Interviewer: How does an antibody grip a surface that sets a cluster of negatively charged aspartates beside a histidine, a tryptophan and a few small alanines? It has to answer acid, aromatic and nonpolar patches at once. The target is a response regulator of citrate/malate metabolism from Actinomycetes, possibly just one domain of it.

Target: MQTAELVRDALHSADDDLSATECAASTGLSRVSARRYLEHFAESGTAEVRLKYGTAGRPERRYHWIGT

Starting antibody, heavy-chain and light-chain variable domains: VH: QVQLVQSGAEVKKPGASVKVSCKASGYTDTRYEDSWVRQAPGQGIEWMGWISDNSSRTNYAQKVQGRVTMTTDRSTSTAYMDLRSLRSDDTAVYYCARRLLRRSRSGGGGSFMQVWGQGTTVTVSS VL: DVVMTQSPLSLPVTLGQPASISCRSSQSSLNLLGAPSLNWFQQRPGQSPRRLIYKGDKRVSGVPDRFSGSGSGTDFTLKISRVEAEDVGFYYCMQRFKMRYTFGGGTKVEIK

The two are predicted to dock like this:
């Protein structure tokens, strides 16, 4: 199975959105690898990114399935 | 309030085809993905597949692979499910269900299969 | 393909008493951490299904808090803390995996 398909499956299966950490946990990939694929899908329009602001640090990037 | 309205009941012979439509009442400016499921008399729910609103992706259940074609017309917000080579065990109520693919405005995951059609009874008998 | 097994198939229950429905998935839970794809649907007599629970334990907006989901891995449970007359109907678990959906066989809840 191609790594891109694992990430696509995880993204599609998320009921709302997911972070790179959540995607990595779901797919068994490293966080860095999961983020690379998620950003690719965001760049291609298959996903959209929303920034979630918390009480600390930089905002969390959350990826939302759009499909193409 | 979006509602999905499906085409009327159908009676077919074995070997024929049926095409069920599913139209949103009202328009939406968001992306969506439509699933088709069916429920034989006295039986549970069986997923048949889903299609993206622009018809760019489909995914069919193995049991109906090769006999089903799903299409969509985004301009009318209508989805279609065409099932060919009908058999008596295709007798069922067919439902469409819509997943709205919107930016997270409410934050919840309540959009997946949130909107359902009323069902279309398809009877296949000789 | 994923197989979803529900038990019991029929669940007669007294009004006001709890009900518990089990669902087991043939798909390993090793890669479902943090984002379970497990859903629960209700189908009242003569009606289309509606979703009650997503991500295994989260209620859809408008679903009464007497409904709760739990479980992890391959084993999940839907509980109704106090069954009301309107809860009669069929309940289905459903898992999304590899962009495909699989429903369980269903559990009929009825008032005895």
């Amino acid at each position: 199975m191609q790594t891109a398909e694992l990430v696509r499956d995880a993204l599609h299966s998320a009921d709302d959105d997911l972070s790179a950490t959540e995607c990595a946990a779901s797919t068994g990939l490293s966080r860095v690898s999961a983020r690379r694929y998620l950003e690719h899908f965001a760049e291609s329009g298959t996903a959209e990114v929303r920034l979630k602001y918390g009480t600390a640090g930089r905002p969390e990037r959350r990826y939302h399935w759009i499909g193409t | 309030q979006v509602q999905l309205v499906q085409s009327g009941a159908e009676v077919k012979k074995p070997g024929a085809s049926v095409k069920v439509s599913c139209k949103a009442s009202g328009y939406t400016d968001t992306r969506y993905e439509d699933s088709w499921v069916r429920q034989a008399p006295g039986q549970g729910i069986e997923w048949m597949g889903w299609i993206s609103d622009n018809s760019s992706r489909t995914n069919y259940a193995q049991k109906v692979q090769g006999r089903v074609t799903m299409t969509t017309d985004r301009s009318t917000s209508t989805a279609y499910m065409d099932l060919r080579s009908l058999r008596s065990d295709d007798t069922a109520v067919y439902y469409c269900a819509r997943r709205l693919l919107r930016r997270s405005r409410s934050g919840g995951g309540g959009s997946f299969m949130q909107v359902w059609g009323q069902g279309t009874t398809v009877t296949v008998s000789s | 393909d994923v197989v979803m097994t529900q038990s019991p198939l029929s669940l007669p229950v007294t009004l006001g008493q709890p009900a518990s429905i089990s669902c087991r998935s043939s798909q390993s839970s090793l890669n479902l951490l943090g984002a379970p794809s497990l859903n629960w649907f209700q189908q009242r007599p003569g009606q289309s299904p509606r979703r009650l629970i997503y991500k295994g334990d989260k209620r859809v907006s408008g679903v009464p808090d007497r409904f709760s989901g739990s479980g992890s891995g391959t084993d999940f449970t839907l509980k109704i803390s106090r069954v009301e007359a309107e809860d009669v109907g069929f309940y289905y678990c459903m898992q999304r995996f590899k962009m495909r959906y699989t429903f369980g066989g269903g559990t009929k809840v009825e008032i005895k």

Designer: In the starting model, light-chain R51 and R96 form salt bridges with target D15, and light-chain K55 pairs with target D16. Heavy-chain E33 hydrogen-bonds to target H12 and W65. The structures are computed, and the effect of each change is inferred from how a structure prediction model rates the interface; nothing here is measured. Numbering runs sequentially along each chain.

Interviewer: Take heavy-chain R103N, in CDR-H3. R103 only grazes target E48 and H64. What happens?

Designer: The change is predicted to be harmless, so the starting design remains the parent. N103 sits lightly against target R50 instead, and heavy-chain S56 loses its hydrogen bond to the T68 backbone. A side chain with so little contact probably has little to lose.

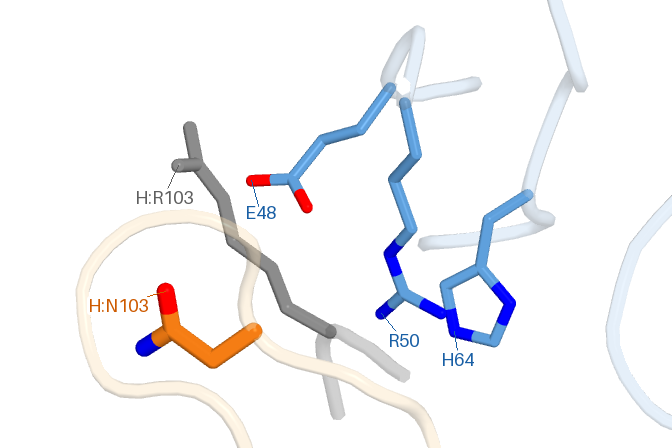
Heavy-chain R103N near target E48, R50 and H64, with the old side chain gray, the new one orange and the target's residues blue. The close-ups each come from a single predicted structure, whose polar contacts are dashed; the discussion ignores those that don't recur across predictions.

Interviewer: Next is light-chain L33N, in CDR-L1. L33 packs against target A25. Does a polar side chain matter there?

Designer: Binding is predicted to stay about level, and the parent is unchanged. N33 merely brushes A25, while heavy-chain R31 loses its contacts with target I66 and the G67 backbone. The likely reason is that the original leucine contact is small.

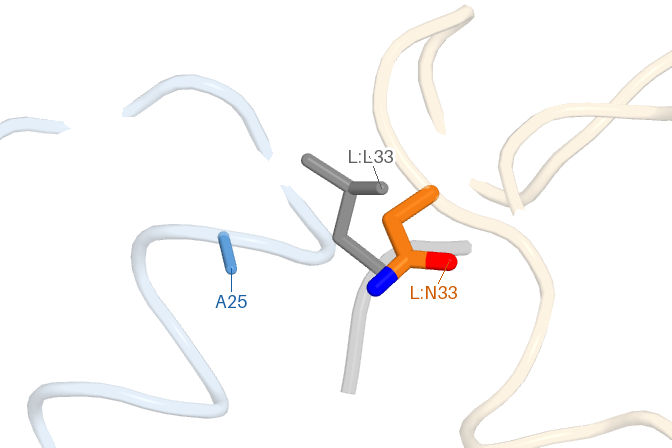
Light-chain L33N beside target A25.

Interviewer: Then light-chain R96K, in CDR-L3. R96 packs on target S13, hydrogen-bonds to its backbone and forms a salt bridge with D15. Both side chains are positive, so is there any difference?

Designer: This change is predicted to strengthen binding, and the R96K mutant becomes the parent. K96 keeps both S13 contacts, but the salt bridge with D15 is absent from this model, as is heavy-chain R31's bond to the G67 backbone. The contacts don't explain the gain.

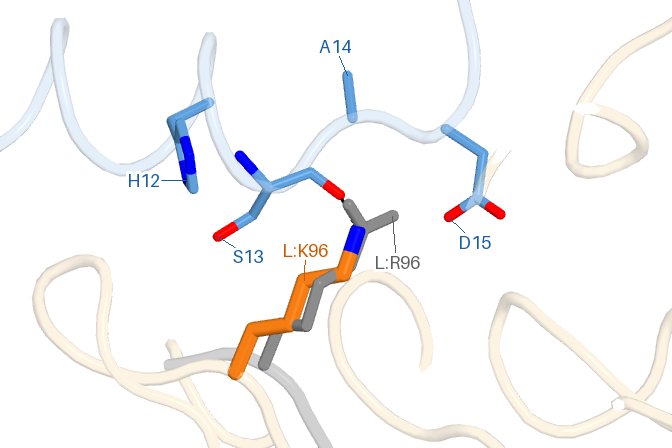
Light-chain R96K near target H12, S13, A14 and D15.

Interviewer: On that parent, consider heavy-chain L101K, in CDR-H3. L101 packs on target W65 and I66.

Designer: It is predicted to weaken binding, so the parent stays. K101 still packs on both residues and even adds a hydrogen bond to the I66 backbone. Elsewhere, heavy-chain E33 loses its bond to W65 and light-chain M99 its packing on R8. Perhaps a charged side chain pays a price in such nonpolar surroundings.

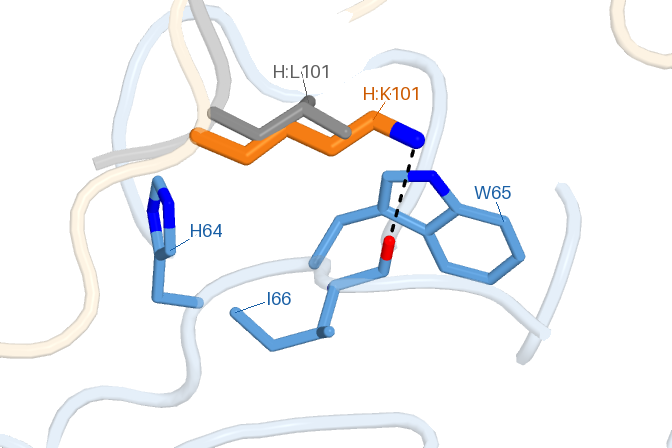
Heavy-chain L101K near target H64, W65 and I66.

Interviewer: Now two changes together: heavy-chain N54L, in CDR-H2, and light-chain M99T, in CDR-L3. N54 hydrogen-bonds to the T68 backbone, and M99 packs on target R8, H12 and W65.

Designer: The pair is predicted to be strongly harmful, and the parent holds. The model gives no trustworthy placement for this mutant, so there are no new contacts to read. Losing N54's polarity or M99's bulk could be to blame, but nothing separates them.

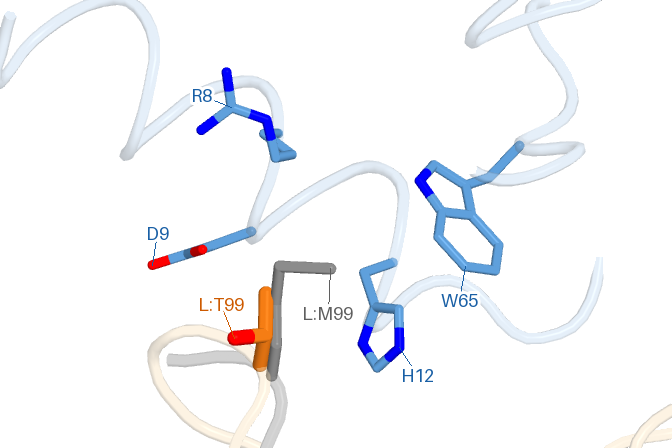
Light-chain M99T near target R8, D9, H12 and W65.

Interviewer: What about heavy-chain R99T, in CDR-H3? R99 hydrogen-bonds to target H12 and to the backbones of H12 and A14.

Designer: Binding is predicted to weaken greatly, so the parent is kept. T99 holds no lasting contact. Heavy-chain R31, E33 and N54 also lose contacts with I66, W65 and T68, although light-chain K55 gains some with D15. Threonine is probably too short to replace arginine's reach.

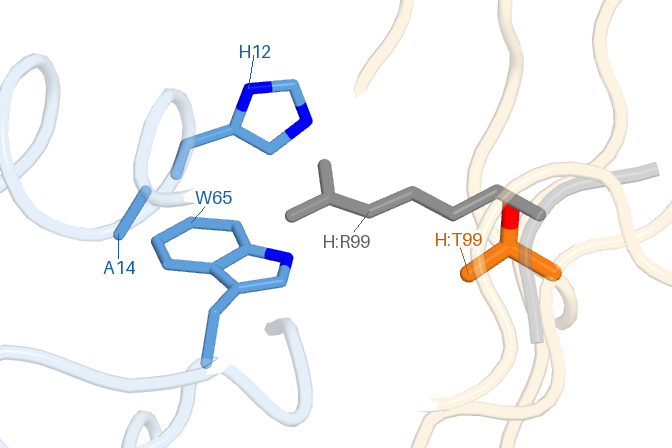
Heavy-chain R99T near target H12, A14 and W65.

Interviewer: Light-chain P36L comes next, in CDR-L1. P36 makes only slight contact with target S13.

Designer: It is predicted to be helpful, and the parent now carries P36L along with R96K. L36 packs on target A10, A14 and S26. Light-chain L33 also packs on A10, and the backbones of heavy-chain S111 and F112 bond to D15, though R31 loses I66. A larger nonpolar side chain plausibly suits the alanines.

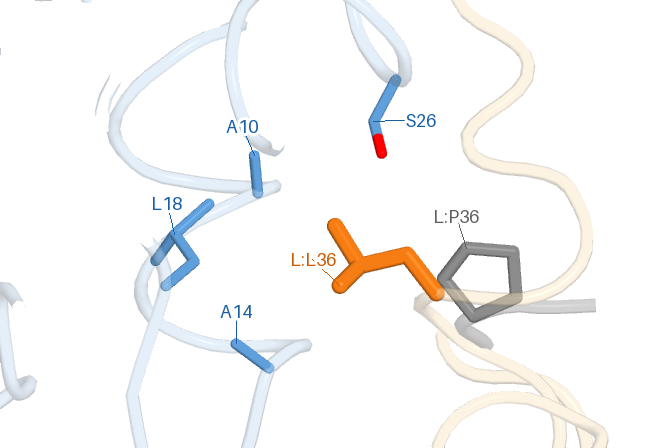
Light-chain P36L near target A10, A14, L18 and S26.

Interviewer: Does light-chain F97S, in CDR-L3, do anything? F97 lies at the margin of target D9.

Designer: The change is predicted to be harmless, and the parent stands. S97 has the same marginal contact, while light-chain Y54 loses its hydrogen bond to and packing on D16. The aromatic ring at 97 probably contributes little.

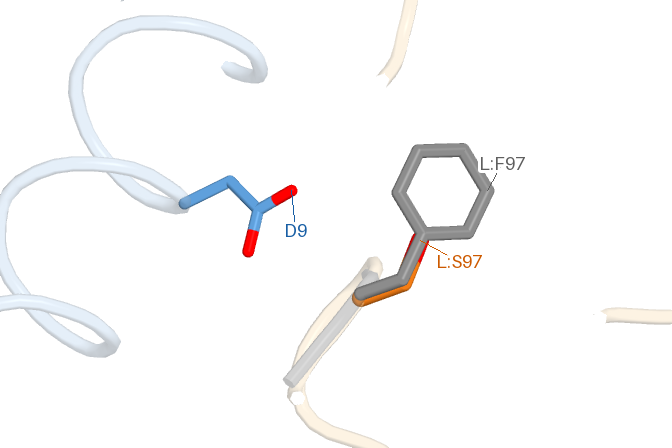
Light-chain F97S beside target D9.

Interviewer: Another pair in CDR-H3: heavy-chain R99Y with S111H. R99 now bonds to target H12 and to the backbones of H12 and D15, while S111's own backbone bonds to D15.

Designer: Together they are predicted to make no real difference, and the parent remains. Neither Y99 nor H111 keeps a steady contact. Heavy-chain F112 trades its backbone bond to D15 for packing on D16, and light-chain K96 forms a salt bridge with D15, which may compensate. The separate effects remain unknown.

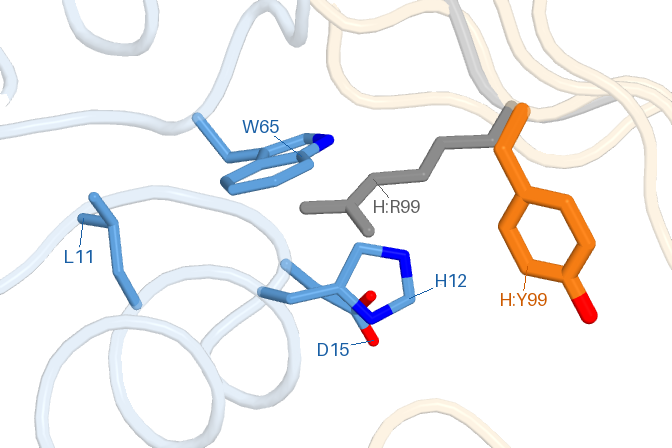
Heavy-chain R99Y near target L11, H12, D15 and W65.

Interviewer: Back to heavy-chain position 101, with L101T, joined by light-chain S37A in CDR-L1. L101 packs on I66 and bonds to H64 through its backbone; S37 just reaches S13.

Designer: The double mutant is predicted to bind about as well as the parent, which stays in place. T101 packs on W65 and I66 and bonds to the I66 backbone, and A37 still skims S13. Heavy-chain R31 and R99 also gain packing, on I66 and H12. Being uncharged, threonine may fit here more easily than lysine.

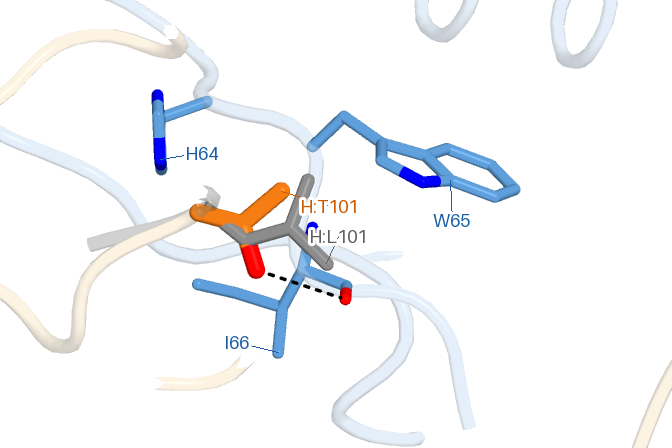
Heavy-chain L101T near target H64, W65 and I66.

Interviewer: Light-chain L32I is a subtler swap, in CDR-L1. L32 has a faint contact with target S26.

Designer: It is predicted to be harmless, leaving the parent as it is. I32 packs on T27 instead. The two side chains are similar in size and both nonpolar, which probably explains the small effect.

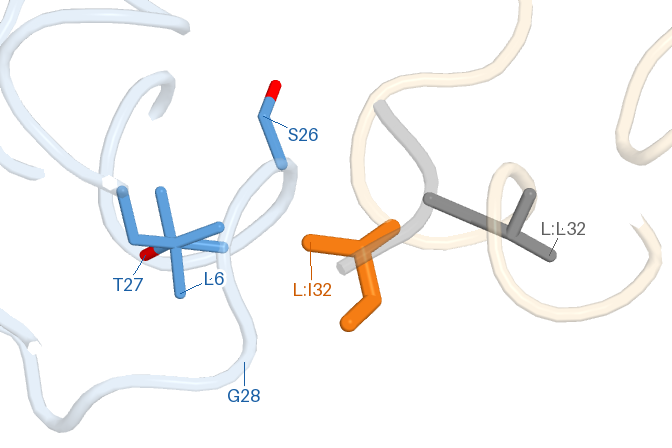
Light-chain L32I near target L6, S26, T27 and G28.

Interviewer: Suppose light-chain L36, packed on A10, A14 and S26, becomes glutamine: L36Q.

Designer: Binding is predicted to weaken, and the parent keeps its leucine. Q36 reaches only the edge of S13. The heavy-chain S111 and F112 backbone bonds to D15 disappear, as does light-chain Y54's bond to D16. A polar side chain is likely a poorer match for the alanines.

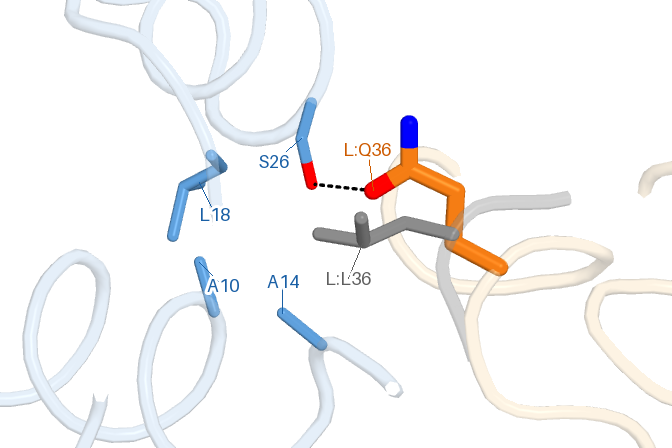
Light-chain L36Q near target A10, A14, L18 and S26.

Interviewer: And heavy-chain R99E? In the parent, R99 bonds to H12 and to the backbones of H12 and D15.

Designer: This one is predicted to be harmful, so R99 stays. E99 lies close to D15, and repulsion between their negative charges is the likely cause. Light-chain L32, S37 and N39 gain contacts with A25, S13 and D15, but heavy-chain R31, S111 and F112 lose hydrogen bonds.

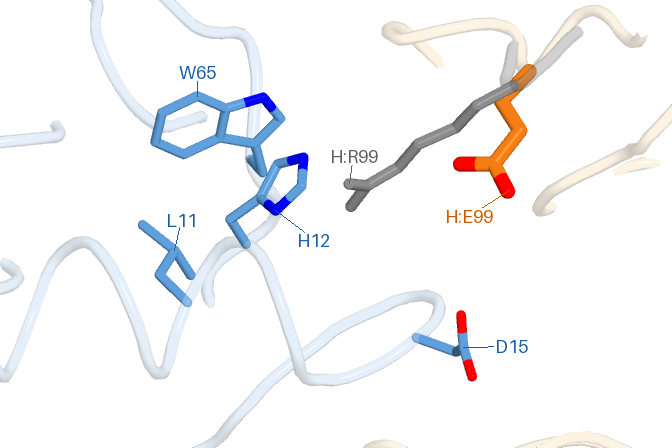
Heavy-chain R99E near target L11, H12, D15 and W65.

Interviewer: Here is a pair across the chains: heavy-chain F112A, in CDR-H3, and light-chain L33H, in CDR-L1. F112 packs on D15 and bonds to it through its backbone; L33 now packs on D9, A10 and S26.

Designer: Together they are predicted to strengthen binding, and both enter the parent. A112 still packs on D15 without the backbone bond. H33 keeps L33's packing and adds a hydrogen bond to D9. Light-chain K96 also regains its salt bridge with D15. A polar partner for acidic D9 may help, but the credit can't be divided between the two changes.

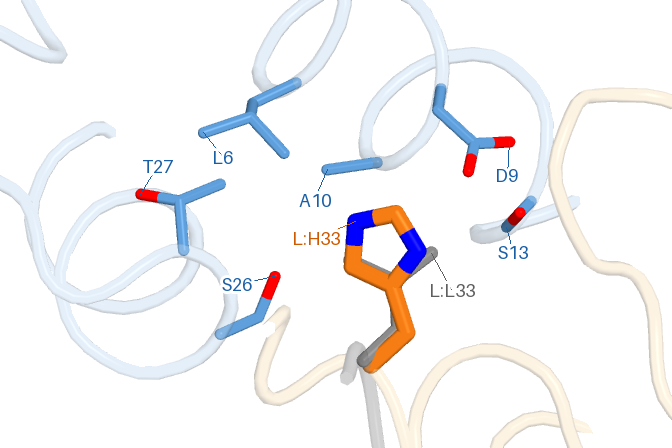
Light-chain L33H near target L6, D9, A10, S13, S26 and T27.

Interviewer: Now heavy-chain E33R, in CDR-H1, where E33 hydrogen-bonds to target H12 and W65.

Designer: It is predicted to be strongly harmful, and the parent is retained. The model finds no dependable pose, so no new contacts can be described. Reversing the charge beside H12 and W65 probably removes a suitable partner.

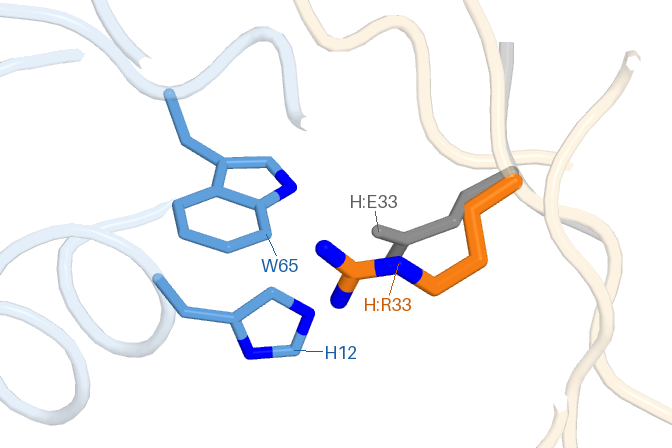
Heavy-chain E33R laid onto the earlier design's pose, near target H12 and W65.

Interviewer: Which design is best overall, then?

Designer: The current parent, with heavy-chain F112A and light-chain L33H, P36L and R96K. It is predicted to bind much more strongly than the starting design, though whether it really binds is unknown.

Final antibody: VH: QVQLVQSGAEVKKPGASVKVSCKASGYTDTRYEDSWVRQAPGQGIEWMGWISDNSSRTNYAQKVQGRVTMTTDRSTSTAYMDLRSLRSDDTAVYYCARRLLRRSRSGGGGSAMQVWGQGTTVTVSS VL: DVVMTQSPLSLPVTLGQPASISCRSSQSSLNLHGALSLNWFQQRPGQSPRRLIYKGDKRVSGVPDRFSGSGSGTDFTLKISRVEAEDVGFYYCMQKFKMRYTFGGGTKVEIK

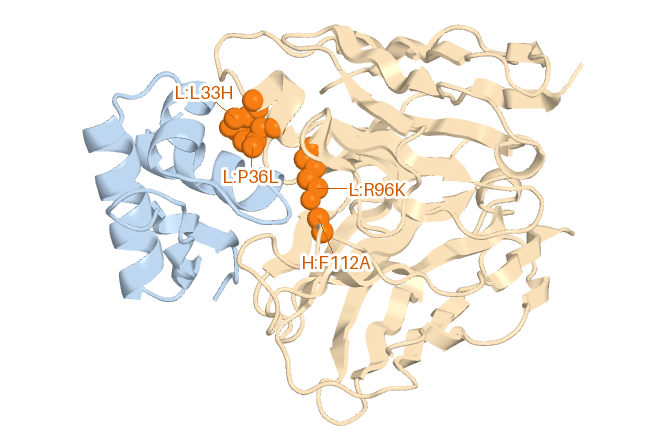
The whole final complex, with the target pale blue, the binder pale orange and the side chains that differ from the start shown as orange spheres.

Interviewer: So what does this target want from a binder?

Designer: The predictions favor positive charge facing the aspartates. In the final model, light-chain R51 and K96 and heavy-chain R99 pair with D15, and light-chain K55 pairs with D16. At light-chain 96, lysine is favored over arginine. At heavy-chain 99, arginine is the safest choice: threonine and glutamate are both predicted to harm, while tyrosine is tolerated only in company with S111H.

Beside the alanines, light-chain 36 wants a leucine rather than proline or glutamine. Heavy-chain 101 suits an uncharged side chain: leucine works, threonine passes alongside S37A, and lysine weakens binding. Heavy-chain E33 should stay acidic near H12 and W65, since arginine there is strongly disfavored.

Some lessons stay tentative. Histidine at light-chain 33 looks promising against D9, but it is tested only with F112A. Keeping heavy-chain N54 and light-chain M99 is prudent, though only their joint loss is tested. Light-chain 32 and 97 and heavy-chain 103 tolerate the single changes tried, so they are less likely to carry the interface. Above all, avoid placing negative charge near D15 or swapping out E33's acid.